The target is an SRPBCC family protein from Pseudomonadota.

Target sequence: MALFETAARFDAPAPLVWSYVSWDGMPKLVEGGFFTSADFPAGPEIRPGALRRLSTPDGSFTERLEDYRAADFTYRYRMVDTGPFPLTDYEGIVAVTPAGSGCCLKFGHSATLIGLSAAEWETGWLAIEASVFDFIRRQTGG

Starting minibinder sequence: DEEEEEGIKFLIKFLARLFEKFAEELDDDDDDEHTKSSKERVEILEELEEMIKKLLKRFKKLLKQ

Predicted complex (target, then binder):
């Protein structure tokens, strides 16, 4: 099992950045081209046990919400269907922390990797998260 | 082994899609205020290229086993 974390600072306020990464904000990332579709197989209610299914050209994966604290701009989730990813036991966290007039966005996860070293997986993961950070900055002006 | 090959192939394909995405966005940002965003995307493209090169080296080594 390996642990990964990355963070970026934004000039935009926390609620705006949160709107792009909250559990139900995922459709905005579909517009950014990161997924081909997103839906909620267990319905739209946001509570522990909710399911979020994300699709890519290589297949779909499904996440389950484990803890949701919207007032604190944070949630924890796990993959219940890892789809095309070469991993098991994926658990993740999203957190946005106000900092002055701006904020800091953090992505973190743990997973058991299949056929990849931690460094190889981290290389790909950091690239995707950097592209998400870039998209959000473009949408929010900083 | 077969798991390593599949994991590396997945990651190469994934990075190639990201590369294409960022490269297409370079064509769309030719106004004056996109200079910072363009520089960031070029840096990401350079990192993706280096990563793909390293993964290809490893993949070629696996094929010779």
């Amino acid at each position: 099992m390996a642990l990964f974390e990355t963070a970026a600072r934004f000039d935009a306020p926390a609620p705006l950045v949160w709107s792009y990464v909250s559990w139900d904000g995922m459709p905005k990332l579909v517009e950014g081209g990161f997924f081909t579709s997103a839906d909620f197989p267990a319905g739209p209610e946001i509570r522990p046990g909710a399911l979020r299914r994300l699709s890519t050209p290589d297949g779909s994966f499904t996440e389950r919400l484990e803890d949701y604290r919207a007032a604190d701009f944070t949630y924890r989730y796990r993959m219940v269907d890892t789809g095309p990813f070469p991993l098991t036991d994926y658990e993740g966290i999203v957190a946005v922390t106000p900092a002055g007039s701006g904020c800091c966005l953090k992505f973190g996860h743990s997973a058991t990797l299949i056929g990849l070293s931690a460094a190889e997986w981290e290389t790909g993961w950091l690239a995707i998260e950097a592209s998400v950070f870039d998209f959000i900055r473009r949408q929010t002006g900083g | 082994d077969e798991e390593e090959e599949e994991g590396i192939k997945f990651l190469i394909k994934f990075l190639a899609r990201l590369f294409e995405k960022f490269a297409e966005e370079l064509d769309d940002d030719d106004d004056d205020e996109h200079t910072k965003s363009s520089k960031e995307r070029v840096e990401i493209l350079e990192e993706l290229e280096e990563m793909i090169k390293k993964l290809l080296k490893r993949f070629k080594k696996l094929l010779k086993q």

The structures and binding effects described here all come from computation rather than measurement.

## E3Q, I8T and R17L

What happens to predicted binding if we go with E3Q, I8T and R17L in the binder's first helix? It gets weaker, so the starting design remains the current lead. In that design, Glu3 rests on target Ile114, Ile8 grazes target Gly115 and Leu116, and Arg17 lies against target Pro57 while forming a salt bridge with Asp58. The variant cannot be placed reliably. Losing the polar partner for Asp58 may matter, but any of the edits could be responsible.

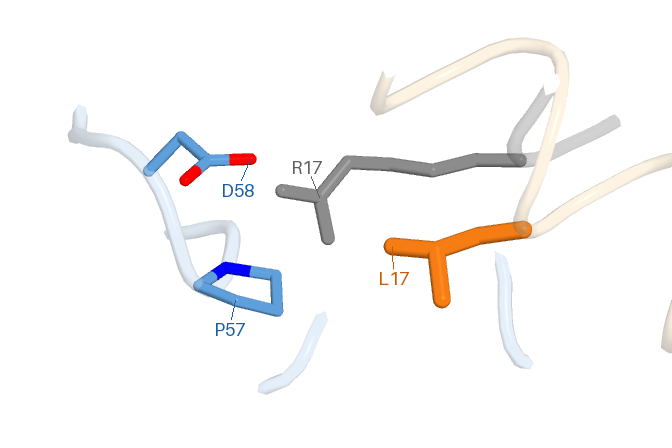
R17L beside target Pro57 and Asp58, with the old side chain in gray, the new one in orange and target residues in blue. Here and below, any dashes link polar atoms that lie close in one sampled model; some don't hold up in repeat predictions, and the text doesn't count them.

## E4L, F10V and R17Y

Suppose E4L, F10V and R17Y were introduced: what would happen to binding? It is predicted to weaken greatly. Binder Glu4 normally touches target Gly115, and Phe10 nestles against the target loop of Pro84, Phe85 and Pro86. Valine offers that loop less nonpolar surface, and tyrosine lacks the charge of Arg17, but with no dependable model of the complex these explanations remain guesses.

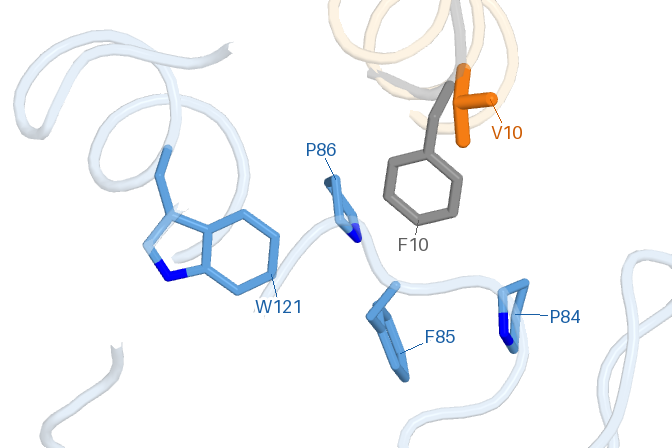
F10V near target Pro84, Phe85, Pro86 and Trp121, with the variant laid onto the earlier design's pose.

## R17H, K21H and F22L

Can you tell me whether R17H, K21H and F22L improve predicted affinity? Yes, they do, and this variant becomes the current lead. His17 stays on target Pro57 and trades the salt bridge to Asp58 for a hydrogen bond. His21 keeps lysine's hydrogen bond to the backbone of target Gly32, and Leu22 covers target Ser131 as phenylalanine did.

Elsewhere, binder Leu15, Ser37 and Leu48 gain contacts with target Gly124, Asp134 and Ala127, respectively. More compact side chains may let both helices settle closer, though the credit belongs to the edits as a group.

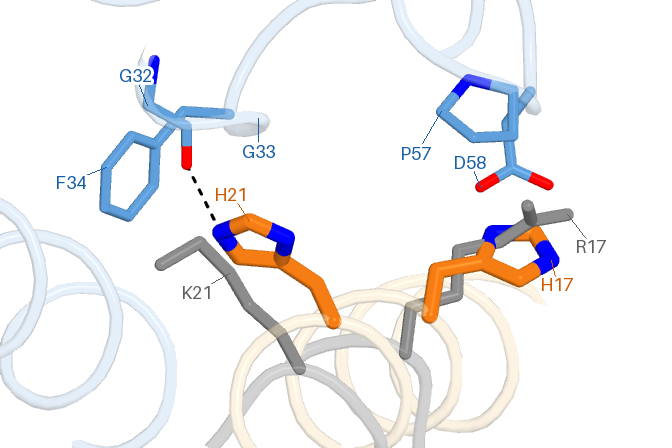
K21H and R17H with target Gly32, Gly33, Phe34, Pro57 and Asp58.

## F10W, F14K and S37K

If F10W, F14K and S37K were adopted, would they be worth keeping? No, predicted binding declines sharply, and no trustworthy pose emerges. In the current lead, Phe14 sits among target Thr56, Phe85 and Ile128, a largely nonpolar setting that probably suits lysine poorly. Tryptophan might also crowd the target's Pro84 loop, while Lys37 replaces a serine lying against the positively charged target Arg138.

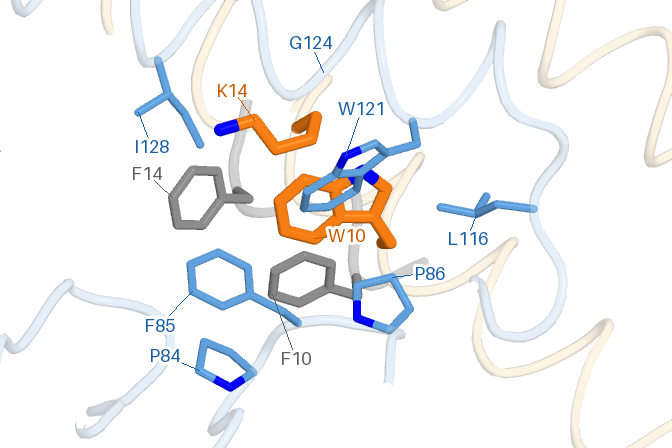
F10W and F14K with target residues including Phe85, Pro86, Trp121 and Ile128.

## E25I

How would you characterise the impact of E25I, late in the first helix, on the bound state? The modelled complex is strongly stabilised, making this the current lead. Glu25 gives up a salt bridge with target Arg138, and isoleucine only brushes that residue and Asp134.

The benefit may come from thinning out negative charge, since binder Glu40 also ceases to sit near target Asp134. Repacking could contribute too: binder Phe14 gains target Asp58, and binder Leu18 takes over from Leu15 on target Gly124, although His21 loses its backbone hydrogen bond.

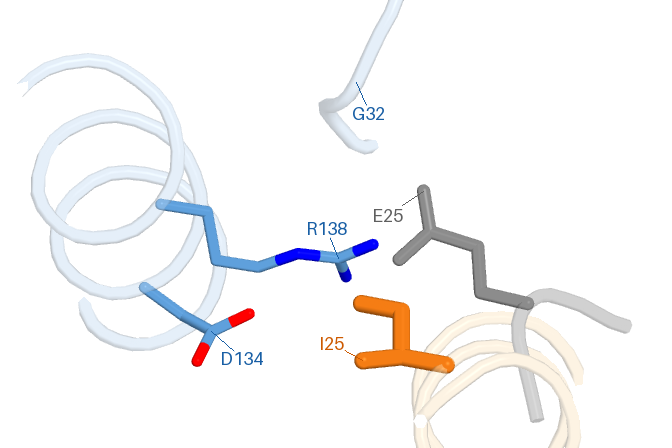
E25I with target Gly32, Asp134 and Arg138.

## S37D

How is the thermodynamic favourability of binding affected by S37D in the second helix? It is predicted to be essentially unaffected, and Ser37 stays. A hydrogen bond to target Asp134 gives way to a close pairing of negative charges. That would usually be unwelcome, but water may screen the charges here.

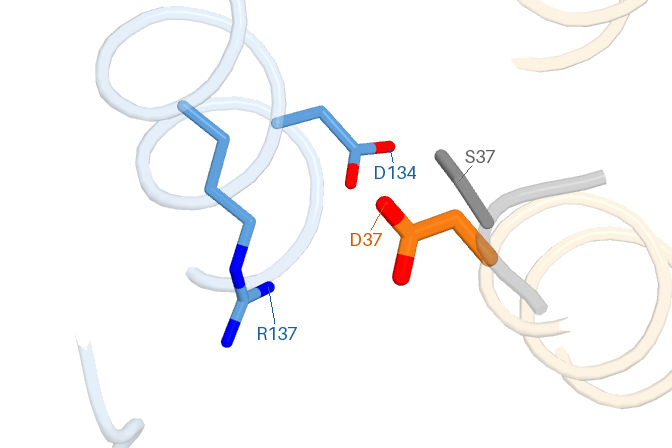
S37D beside target Asp134 and Arg137.

## D29N

What happens if we go with D29N in the first helix? Nothing really: predicted binding is roughly unchanged, and the edit is not carried forward. Asp29 forms a salt bridge with target Arg138, whereas neutral asparagine finds no lasting partner. The bridge seems to be worth little, as is common for ion pairs exposed to water.

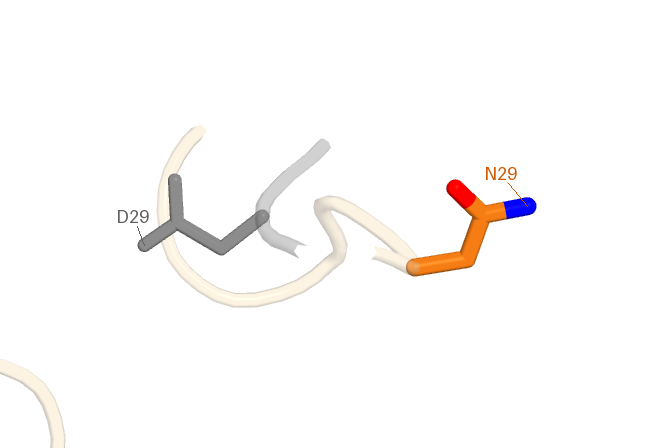
D29N, with the old binder laid onto the new pose and no target residue close enough to be drawn.

## I8W, F10L and M51D

Suppose we introduced I8W, F10L and M51D: how would binding respond? It would be expected to weaken severely. The binder shifts, and its Leu11 leaves target Leu116 and Glu120. Trp8 only skims target Gly115, while Leu10 lacks phenylalanine's contacts with target Phe85 and Pro86. In the second helix, Met51 lies across target Glu120 and Thr123, but aspartate scarcely reaches Thr123. Lost packing at several places is a plausible cause.

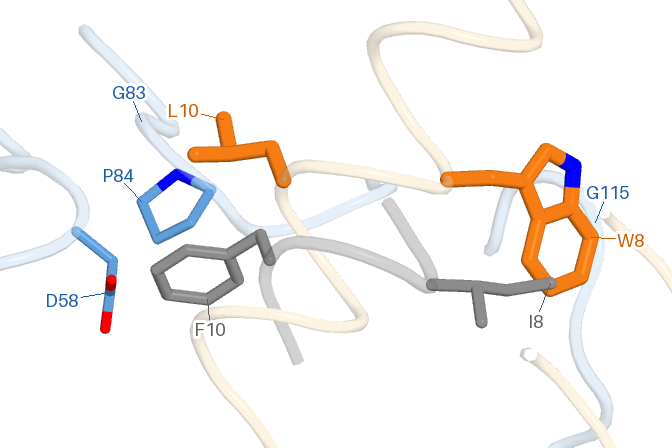
F10L and I8W near target Asp58, Gly83, Pro84 and Gly115, with the old binder laid onto the new pose.

## E46K

Could anyone tell me whether E46K improves affinity? No, predicted affinity holds steady, and the current lead stands. Neither glutamate nor lysine at this second-helix position makes sustained contact with the target, which probably explains why even a charge reversal is tolerated.

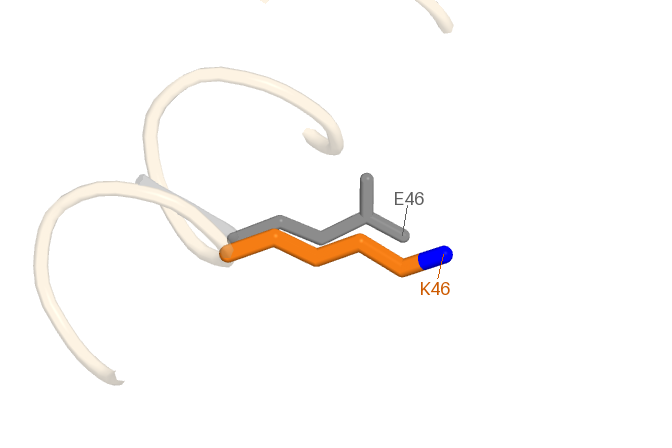
E46K, with no target residue near enough to be drawn.

## I8F

If I8F were adopted, would it earn its place? No, computed binding falls steeply. Ile8 only grazes target Gly115 and Leu116, and phenylalanine makes no lasting contact, so the direct contacts hardly explain the loss. The effect may be indirect: binder Phe10 and Phe14 both leave target Asp58, the former gaining target Leu116 and Trp121 and the latter Gly124.

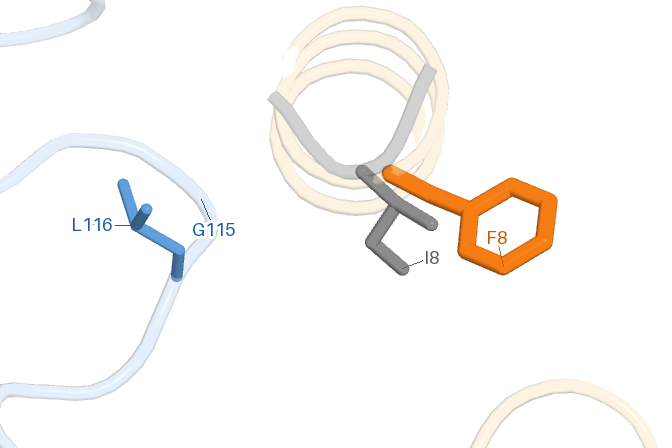
I8F beside target Gly115 and Leu116.

## F14L

How would you describe the effect of F14L on the bound state? The predicted complex is greatly destabilised. The Phe14 ring reaches target Phe34, Thr56, Asp58, Phe85 and Ile128, linking several loops with a helix. Leucine retains only Phe34 and Ile128. This single edit suggests that being hydrophobic is not enough here, and that the breadth of the ring matters.

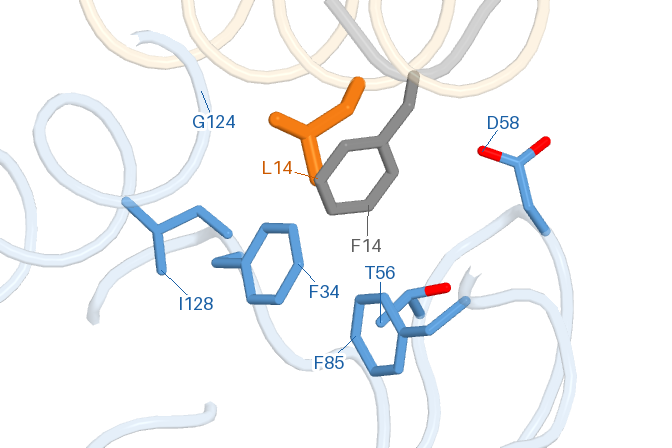
F14L among target Phe34, Thr56, Asp58, Phe85, Gly124 and Ile128.

## F10M, L18D and R41S

How does the favourability of binding respond to F10M, L18D and R41S? In the prediction it goes far down, and the binder's placement becomes uncertain. Leu18 lies against target Phe34, Gly124 and Ile128, where burying aspartate would probably be costly. The variant also removes the Phe10 ring and the salt bridge from binder Arg41 to target Asp134, so the blame cannot be apportioned.

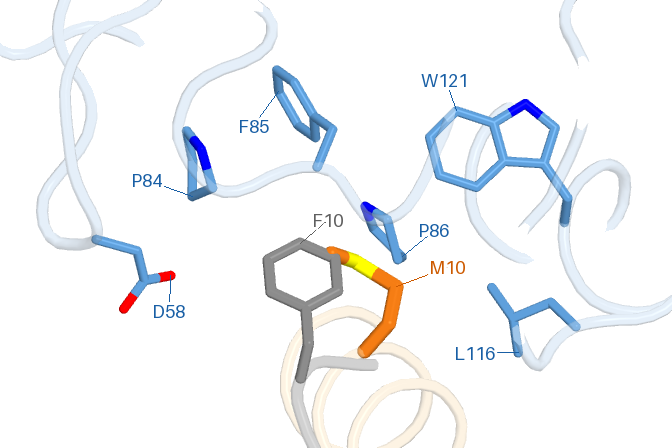
F10M with target residues including Asp58, Pro84, Phe85 and Pro86.

## E4H, F10Y and L18D

What happens to binding with E4H, F10Y and L18D? It is predicted to get much weaker, again without a reliable pose. Tyrosine preserves an aromatic ring and Arg41 is intact, which strengthens the suspicion against Asp18. Still, tyrosine's added hydroxyl, or histidine replacing Glu4 beside target Gly115, could also contribute.

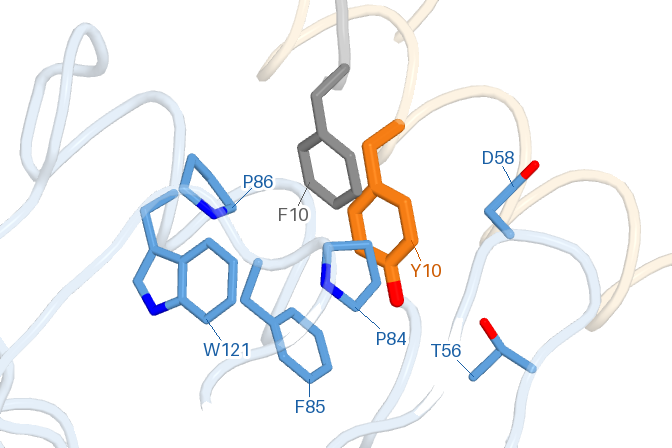
F10Y with target Thr56, Asp58, Pro84, Phe85, Pro86 and Trp121.

## E4R

Suppose E4R were introduced near the binder's amino terminus: what would binding do? It would be expected to weaken greatly. Where glutamate barely reaches target Gly115, arginine rests against it and adds a salt bridge with target Glu120. But the binder shifts, its Phe10 and Phe14 lose target Asp58, and Phe14 also loses target Thr56. An attractive local pairing may be pulling the helix out of a better overall fit.

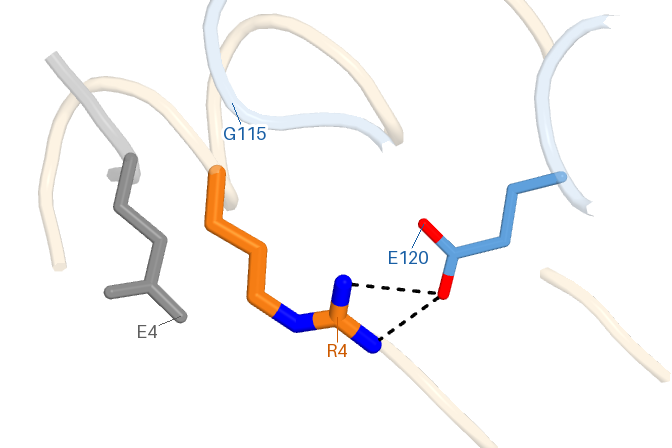
E4R beside target Gly115 and Glu120.

## R58V

Would you tell me whether R58V, late in the second helix, raises affinity? No, predicted affinity drops heavily. Arg58 donates a hydrogen bond to the backbone of target Gly115 and forms a salt bridge with target Glu120. Short, nonpolar valine can do neither, and the variant has no convincing bound arrangement, suggesting that arginine anchors this end of the binder.

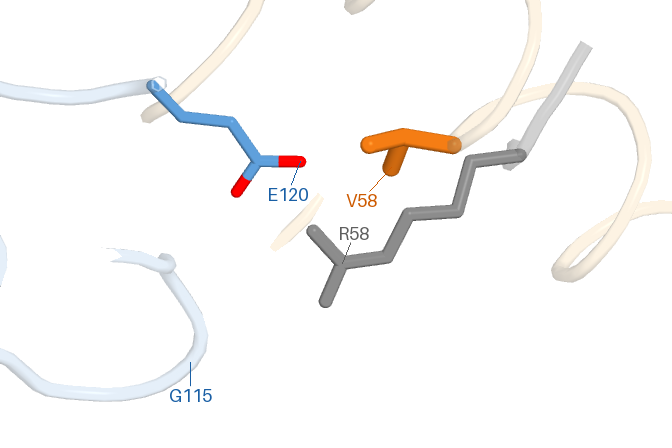
R58V near target Gly115 and Glu120, with the variant laid onto the earlier design's pose.

## K13R, E47N and M51N

If we adopted K13R, E47N and M51N, would we want to keep them? No, modelled binding declines sharply. Arg13 turns a glancing contact with target Asp58 into a salt bridge, while Asn47 loses glutamate's faint touch on target Thr123. Asn51 hydrogen bonds to the Thr123 backbone but gives up methionine's contact with target Glu120, which binder Leu11 also leaves. The new polar bonds may not repay the lost packing.

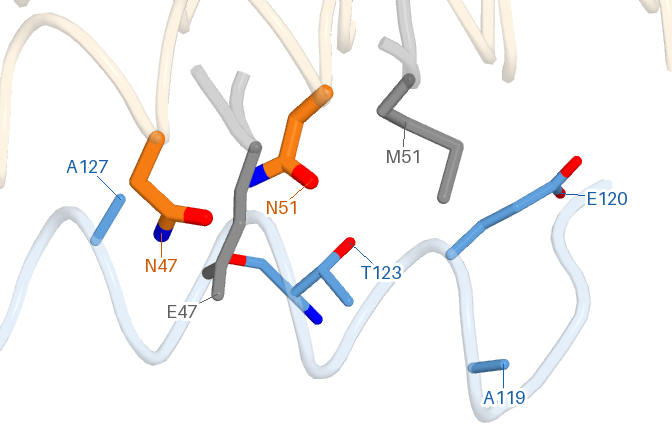
M51N and E47N with target Ala119, Glu120, Thr123 and Ala127.

## I44F

What impact would you expect I44F to have on the bound state? It is destabilised in the prediction, so Ile44 stays. From the second helix, isoleucine meets target Ala127 and Ala130, and phenylalanine keeps both while adding Leu126. Elsewhere, binder His21 gains a hydrogen bond to target Ser131 and binder Phe14 loses target Thr56. These contacts do not explain the decline, though the ring may be too bulky here.

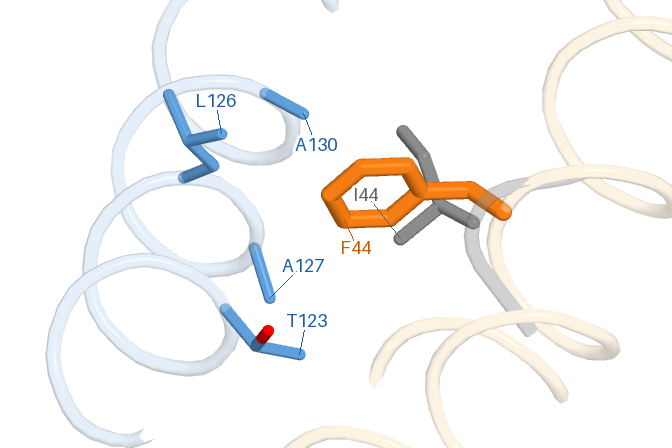
I44F with target Thr123, Leu126, Ala127 and Ala130.

## R41K

How is the thermodynamic favourability of binding affected by R41K? It is predicted to go up, and the variant becomes the current lead. Lysine keeps the salt bridge with target Asp134 and now also packs against it, while remaining near the like charge of target Arg138. The slimmer side chain may fit better. His21 gains its bond to target Ser131 and Phe14 loses target Thr56, but both changes also accompany I44F, so they seem unlikely to explain the gain alone.

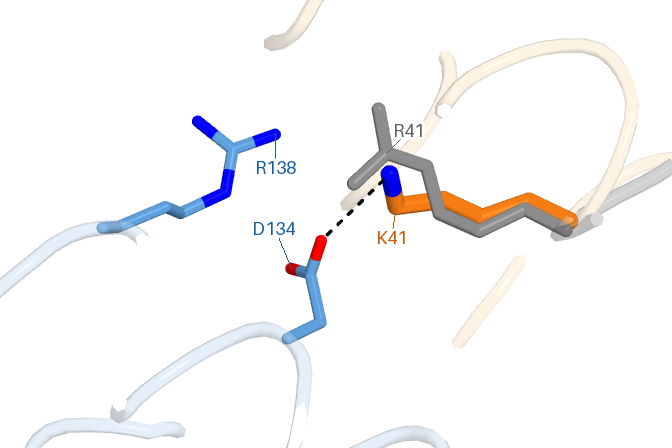
R41K beside target Asp134 and Arg138.

## What this target wants

The best design overall carries R17H, K21H, F22L, E25I and R41K, and is predicted to bind far better than the starting design.

Final sequence: DEEEEEGIKFLIKFLAHLFEHLAEILDDDDDDEHTKSSKEKVEILEELEEMIKKLLKRFKKLLKQ

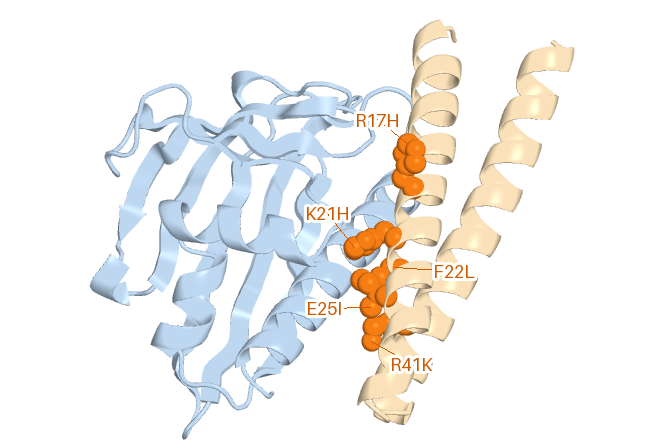
The whole final complex, with the target in pale blue, the binder in pale orange and the side chains that differ from the start as orange spheres.

The predictions favour a nonpolar stripe along the binder's first helix: Phe10 on the target's Pro84 to Pro86 loop, Leu11 on target Leu116 and Glu120, and Phe14 and Leu18 against target Phe34 and Ile128. The case for a broad ring is clearest at position 14, since Phe10 and Leu18 change only alongside other edits. Beside this stripe, His17, His21 and Leu22 are favoured as a group, and isoleucine is preferred to glutamate at position 25.

On the second helix, the predictions favour Lys41 opposite target Asp134 and Arg58 opposite target Glu120 and Gly115. Between them, nonpolar Ile44, Leu48, Met51 and Leu55 line the target helix. Charge seems to matter little at binder positions 29 and 46, and position 37 tolerates aspartate.

The predictions argue against charged or polar replacements at binder positions 14, 18 and 51, though that evidence comes from combined edits. They also disfavour aromatic bulk at positions 8 and 44 and arginine at position 4, where a new salt bridge appears unable to make up for disturbed central packing.